# Side-chain swaps in a nanobody against acylphosphatase

Target, acylphosphatase from Marinobacter nauticus: MTINRWHLLVSGKVQGVYYRASTEQKARELGLTGWVRNLPDGRVEIVAEGEPLQLKALHEWCHEGPERAVVDEVAAQELPATQEFTDFRTTH

Starting nanobody: EVKLVESGGGLVQPGGSLRLSCAASGSNSSMVIMGWYRQTPGKQRDLVADIALHGFTGYGDSVKGRFTISRDNTKNTVYLQMNSLKPEDTAVYYCYGFSRSNREYWGQGTQVTVSS

In silico complex, binder last:
């Protein structure tokens, strides 16, 4: 059982379209922990921990997002896992 | 129900090549991730390679540079090109699919044997 950590940056029309709430729901369905937030520059930032398959599935979902989103790019970076999270939350 | 249909396994000499394919069929058979795992007797299945719908790939360390995964999304089919095969690549290779509804699907497996 391998726990990885991914940092995702989502660009496009992704704020004010329920992206964070939808991300929270999808991540919980996948059993991932971490958080999602809006950045001042208009992007959405996600940190997620879990198994590699579920992280790939979240990354794939991020290209689509909720119905009103228009996703331009999803940048992903693997980071050292910390296992610090117990749930997945929207944050500030 | 979704079914995964594998083909392309067999016996090959060291240094040889094989190409595996796997098609997903059935209602709503579009997989967000497809790929291949392999298993030797007494061991757990190990990831060989996978590929997401938008093209993101992953490879097991022992196959990087020798195996190439690809997919044809219009046919719901994944391919594994295996080059420079070694005896340690001998295993049962299982097609794998992961759906939008977070469900896992497995093929029945195909034997790959690399031996002199």
């Amino acid at each position: 059982m391998t726990i990885n950590r991914w940092h995702l940056l989502v660009s496009g029309k992704v704020q004010g379209v329920y992206y964070r709430a939808s991300t929270e729901q999808k991540a919980r369905e996948l059993g991932l922990t971490g958080w999602v937030r809006n950045l001042p520059d208009g992007r959405v930032e996600i940190v997620a921990e879990g198994e590699p398959l579920q992280l790939k599935a979240l990354h794939e979902w991020c290209h689509e997002g909720p119905e009103r989103a228009v996703v331009d790019e999803v940048a992903a970076q693997e980071l050292p896992a910390t296992q610090e999270f117990t749930d997945f939350r929207t944050t500030h | 129900e979704v079914k995964l249909v594998e083909s392309g396994g067999g016996l090959v000499q060291p240094g040889g090549s094989l190409r595996l394919s796997c098609a997903a069929s059935g209602s709503n058979s579009s997989m967000v991730i497809m790929g291949w795992y392999r298993q030797t007797p007494g061991k757990q299945r190990d990831l060989v390679a996978d590929i997401a719908l938008h093209g993101f790939t992953g490879y097991g360390d022992s196959v990087k540079g020798r195996f190439t995964i690809s997919r044809d999304n219009t046919k719901n089919t994944v391919y594994l090109q295996m080059n420079s095969l070694k005896p340690e690549d001998t295993a049962v290779y299982y097609c794998y699919g992961f759906s939008r509804s977070n469900r896992e699907y497995w093929g029945q497996g195909t034997q790959v044997t690399v031996s002199s």

The target site is mostly helical, with hydrophobic Leu30, Leu53 and Ala57, charged Lys26, Lys56, Glu60 and Glu64, and the rings of His59 and His63. Target strands contribute Trp6, Ala76 and Glu78.

All structures and binding effects here are inferred by computation, not measured. Numbering is sequential along each chain, and residues below belong to the nanobody unless marked as the target's.

## His54 to Thr, Asn102 to Tyr

Problem: His54 in CDR2 hydrogen-bonds to target Glu60 and rests against target His63. Asn102 in CDR3 hydrogen-bonds to target Lys26 and touches target Leu30. What happens when both change?

Solution: The mutant ranks far worse than the start. The model cannot place it reliably, so contacts offer no explanation.

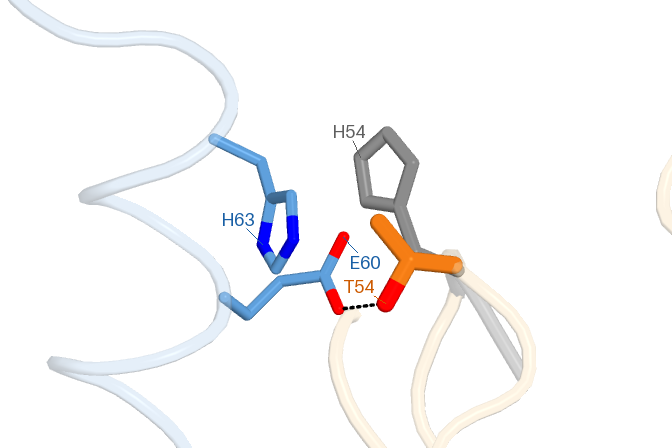
His54 to Thr near target Glu60 and His63, with the old side chain gray, the new one orange and target residues blue. Here and below, any dashes link polar atoms that lie close in one sampled model; the text follows the consensus of the predictions, so the two can differ.

## Val32 to Ile, Phe98 to Met

Problem: Val32 in CDR1 grazes target Glu60, while Phe98 in CDR3 covers target Leu30, Leu53 and Ala57. How do Ile and Met compare?

Solution: The pair is predicted to strengthen binding and is kept. Ile32 lies against target Ala57 and Glu60, and Met98 retains target Leu53 and Ala57. The fit around target Ala57 may improve, though neither swap is isolated.

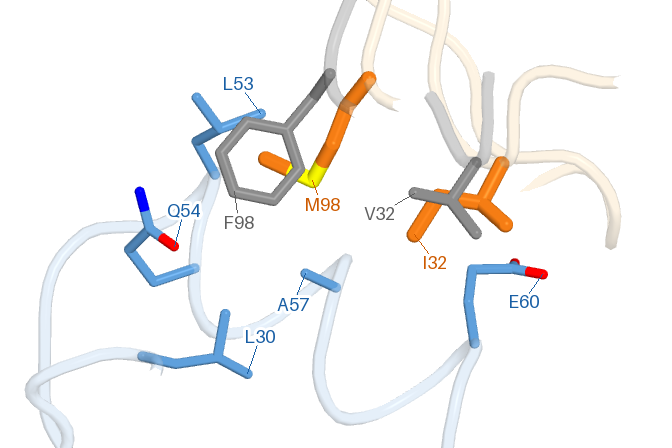
Val32 to Ile and Phe98 to Met, with target Leu30, Leu53, Ala57 and Glu60.

## Gly58 to Asp, Glu104 to Asp

Problem: Gly58 in CDR2 hardly reaches target Lys56, and Glu104 in CDR3 skims target Leu53. What does Asp at both positions do?

Solution: This mutant ranks better, and both swaps carry forward. Asp58 joins Asp50 in salt-bridging target Lys56, while Asp104 makes no lasting contact. The added charge pairing is a plausible cause.

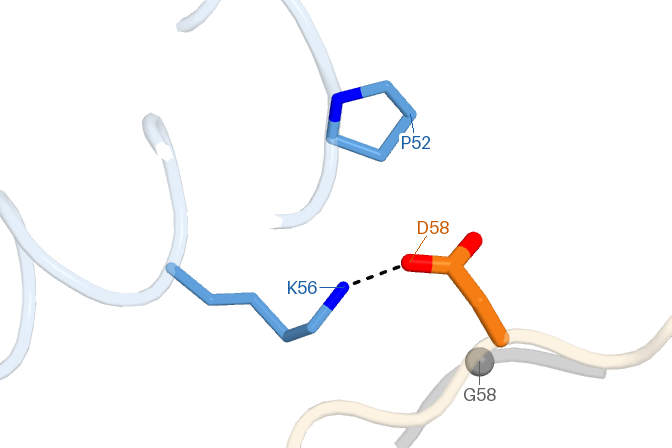
Gly58 to Asp, with target Pro52 and Lys56.

## Met31 to Phe

Problem: Met31 in CDR1 has no stable contact with the target. Does a ring change anything?

Solution: The swap is predicted to be harmless but no help, and Met31 stays. Phe also fails to engage the target, probably explaining the tie.

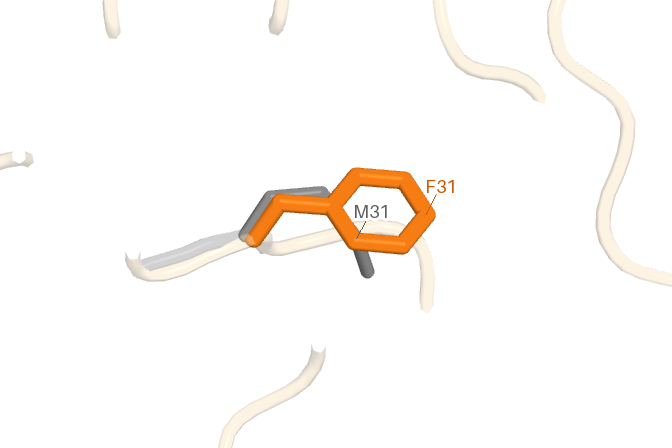
Met31 to Phe, with no target residue close enough to draw.

## Ala52 to Ser

Problem: Ala52 in CDR2 sits against target Glu60. What follows from adding a hydroxyl?

Solution: The modelled interaction gets stronger, making this the best design so far. Ser52 hydrogen-bonds to target Glu60 and touches target Lys56, while His54 gains contact with target His59. A small donor seems to suit the carboxylate.

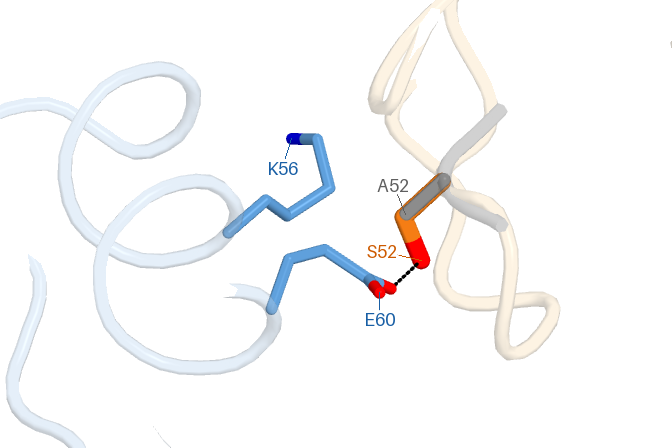
Ala52 to Ser, with target Lys56 and Glu60.

## Ser52 to Leu, Met98 to Asn

Problem: Ser52 hydrogen-bonds to target Glu60, and Met98 lies on target Leu53 and Ala57. What if the first turns hydrophobic and the second polar?

Solution: By the model, the mutant is much less likely to bind. Leu52 touches target His59 but loses the hydrogen bond, and Asn98 leaves the hydrophobic patch. Either loss could be responsible.

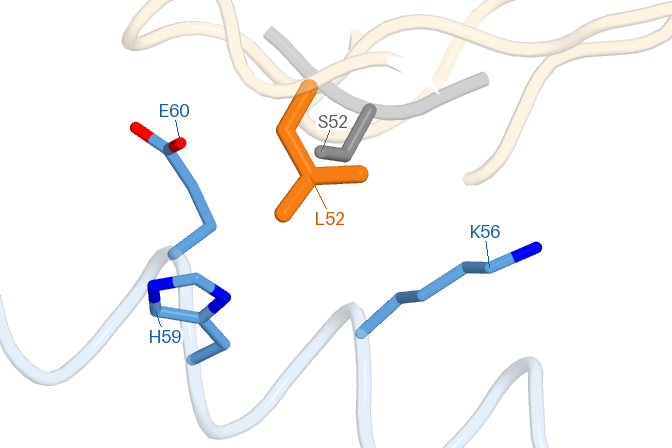
Ser52 to Leu, with target Lys56, His59 and Glu60.

## Met98 to Val

Problem: Met98 reaches target Leu53 and Ala57. How does a shorter, branched hydrophobe fare?

Solution: It is predicted to weaken binding greatly. Val98 only brushes target Leu53, and Asn102 loses target Lys26 and Leu30. Val appears too short for this position.

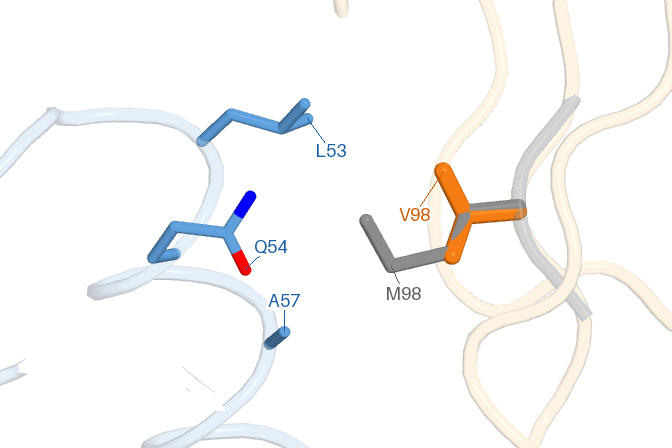
Met98 to Val, with target Leu53, Gln54 and Ala57.

## His54 to Gln, Asp58 to Gly

Problem: His54 meets target His59, Glu60 and His63, and Asp58 pairs with target Lys56. What do these swaps do together?

Solution: They rank far worse than the best design so far. Gln54 keeps the backbone hydrogen bond to target Glu60 but not the side-chain one, and Gly58 cannot form the salt bridge. Both losses may contribute.

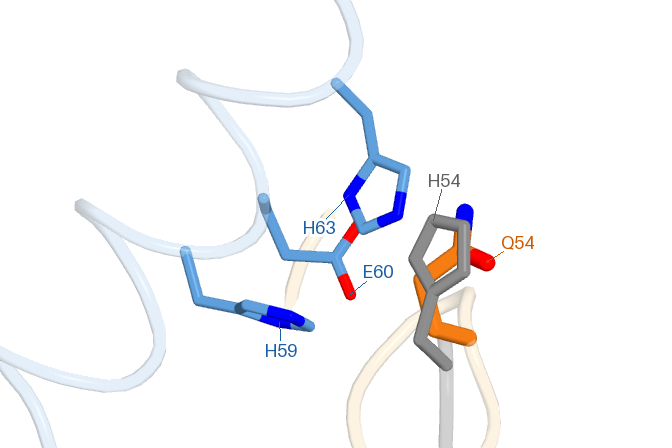
His54 to Gln, with target His59, Glu60 and His63.

## Ile32 to Thr, Asn102 to Ile

Problem: Ile32 touches target Ala57 and Glu60, while Asn102 engages target Lys26 and Leu30. How does trading their polarities turn out?

Solution: The pair is predicted to be harmful. Thr32 loses target Ala57, and Ile102 keeps target Leu30 without the hydrogen bond to target Lys26. Poorer packing at position 32 may matter, but the effects are not separated.

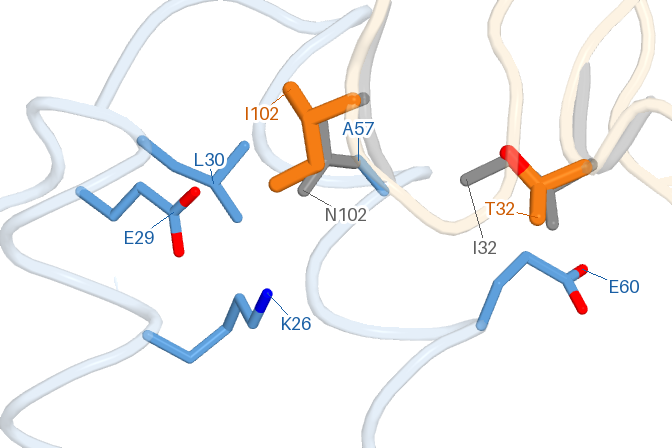
Ile32 to Thr and Asn102 to Ile, with target Lys26, Leu30, Ala57 and Glu60.

## His54 to Asp

Problem: His54 hydrogen-bonds to target Glu60 beside target His59 and His63. What does an acid do here?

Solution: The modelled interaction gets weaker. Asp54 hydrogen-bonds to both target histidines but brings negative charge close to target Glu60, which loses its hydrogen bond with the nanobody's Leu53. Repulsion and loss of the ring may outweigh the new bonds.

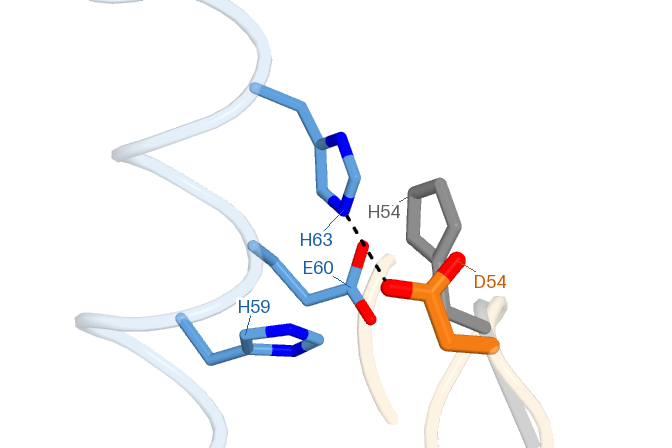
His54 to Asp, with target His59, Glu60 and His63.

## Met98 to Leu

Problem: Met98 rests on target Leu53 and Ala57. How does similarly sized Leu compare?

Solution: It ranks worse. Leu98 only grazes those residues, and Asn102 loses target Leu30. Met's flexible, unbranched chain probably reaches the patch more easily.

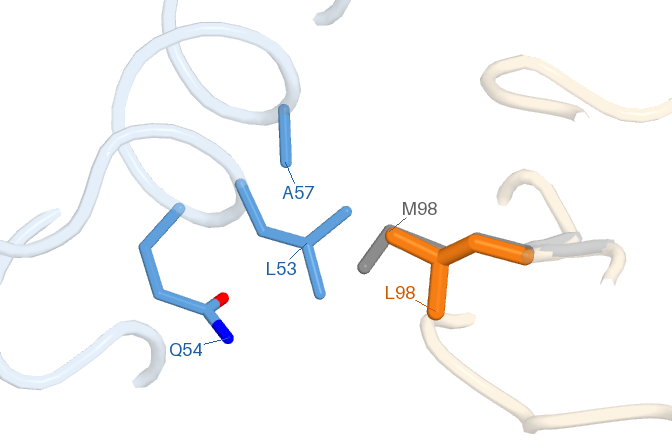
Met98 to Leu, with target Leu53, Gln54 and Ala57.

## Asn102 to Phe

Problem: Asn102 hydrogen-bonds to target Lys26 and leans on target Leu30. What does an aromatic ring bring?

Solution: Predicted binding is about unchanged, so Asn102 stays. Phe102 spreads over target Lys26, Glu29, Leu30, Ala57 and Trp61. Broader packing may simply offset the lost hydrogen bond.

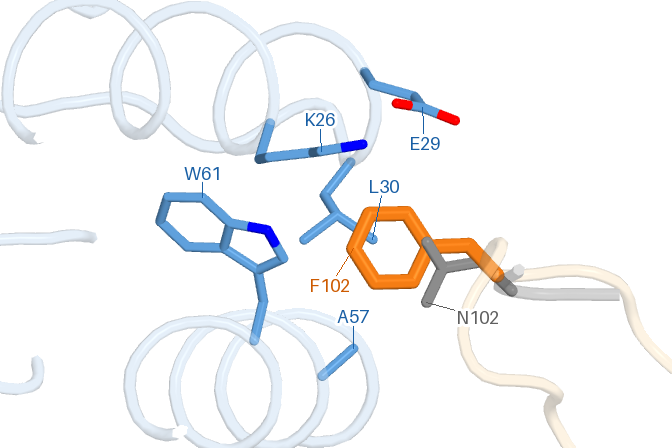
Asn102 to Phe, with target Lys26, Glu29, Leu30, Ala57 and Trp61.

## His54 to Asn

Problem: His54 contacts target His59, Glu60 and His63. How does Asn, another hydrogen-bond donor, perform?

Solution: The swap is predicted to be very harmful. Asn54 keeps the same partners and hydrogen bonds, so the contacts do not explain the drop.

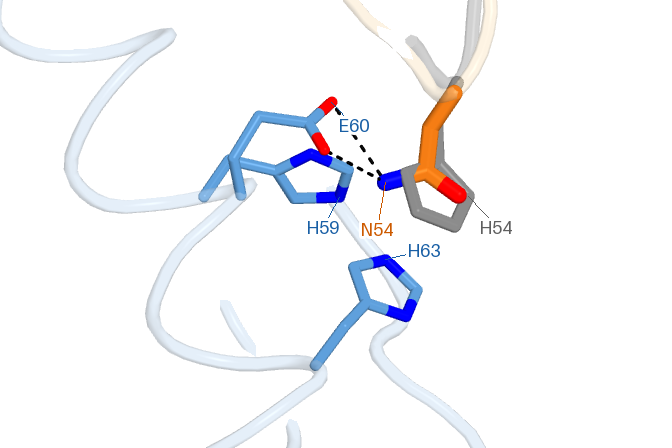
His54 to Asn, with target His59, Glu60 and His63.

## His54 to Asn, Met98 to Gln

Problem: His54 bonds to target Glu60, and Met98 covers target Leu53 and Ala57. What happens with amides at both?

Solution: The mutant ranks far worse and has no dependable modelled position on the target. Asn54 alone already ranks far worse, so the share due to Gln98 is unknown.

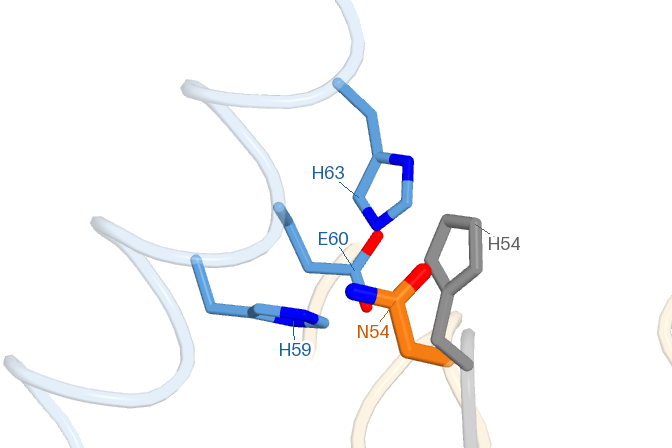
His54 to Asn, laid onto the earlier design's pose, with target His59, Glu60 and His63.

## Ile32 to Thr, Leu53 to Pro

Problem: Ile32 touches target Ala57 and Glu60, and the nanobody's Leu53, in CDR2, makes a backbone hydrogen bond to that glutamate. What follows from changing both?

Solution: The modelled interaction gets much weaker. Thr32 again loses target Ala57. Pro53 touches target Glu60 but has no backbone NH to donate, which probably adds to the cost.

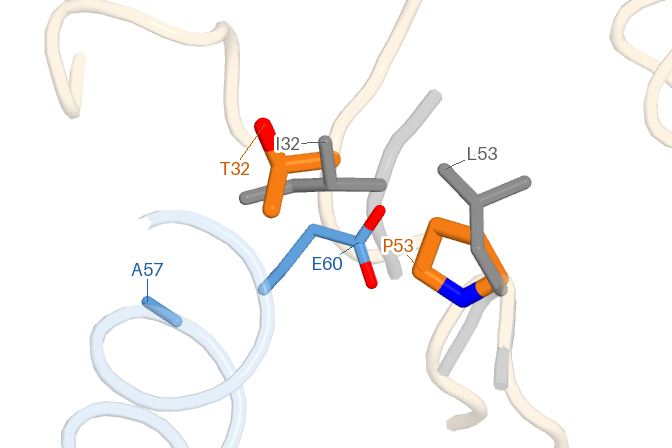
Ile32 to Thr and Leu53 to Pro, with target Ala57 and Glu60.

## Phe56 to Lys, Asp58 to Ala

Problem: Phe56 in CDR2 nestles among target Trp6, Lys56, His59 and Ala76, and Asp58 salt-bridges that lysine. How do Lys and Ala fare?

Solution: Binding is far less likely, by the model. The nanobody's new lysine misses target Trp6 and Ala76, and Ala58 forms no salt bridge. Lost aromatic packing and lost charge pairing could each count.

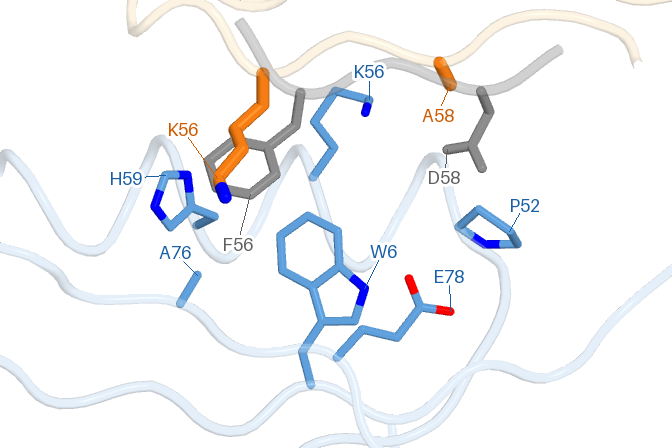
Phe56 to Lys and Asp58 to Ala, with target Trp6, Lys56, His59 and Ala76.

## Ser52 to Ala, Met98 to Phe

Problem: Ser52 hydrogen-bonds to target Glu60, and Met98 touches target Leu53 and Ala57. What does restoring both starting residues do?

Solution: It is predicted to weaken binding. Phe98 regains target Leu30, but Ala52 gives up the hydrogen bond. This fits the earlier gain from Ser52 alone and leaves Phe's own effect unsettled.

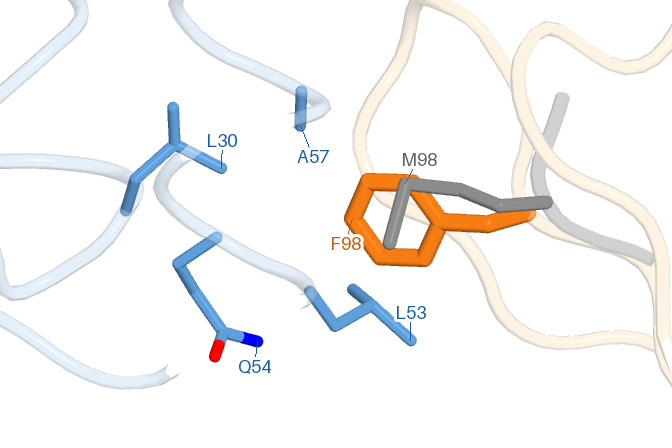
Met98 to Phe, with target Leu30, Leu53 and Ala57.

## What this target wants

The best design overall combines Val32 to Ile, Ala52 to Ser, Gly58 to Asp, Phe98 to Met and Glu104 to Asp. It ranks far better than the start.

Final nanobody: EVKLVESGGGLVQPGGSLRLSCAASGSNSSMIIMGWYRQTPGKQRDLVADISLHGFTDYGDSVKGRFTISRDNTKNTVYLQMNSLKPEDTAVYYCYGMSRSNRDYWGQGTQVTVSS

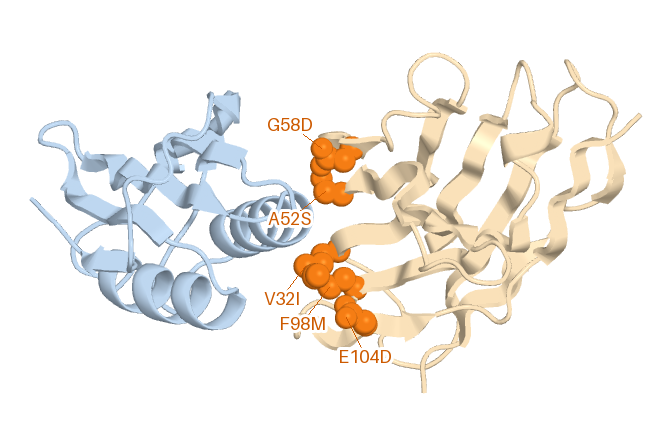
The final complex, with the target pale blue, the nanobody pale orange and side chains that differ from the start as orange spheres.

The predictions favor a CDR2 that surrounds target Glu60 with hydrogen bonds from a small Ser52, the backbone at position 53, and His54. They also favor acids at positions 50 and 58 for target Lys56, and aromatic Phe56 beside target Trp6, although positions 56 and 58 change only in paired swaps and position 50 is never varied.

On the hydrophobic patch of target Leu53 and Ala57, the favored design places Ile32, Ile33, Tyr96 and the long, flexible Met98. Arg100 pairs with target Glu64. Position 102 accepts Asn or Phe, and position 31 accepts Met or Phe.

The predictions argue against replacing His54, even with a residue that keeps its contacts, and against Val or Leu at position 98. Paired swaps also suggest avoiding polar residues at positions 32 and 98, Leu at 52, Pro at 53 and Lys at 56.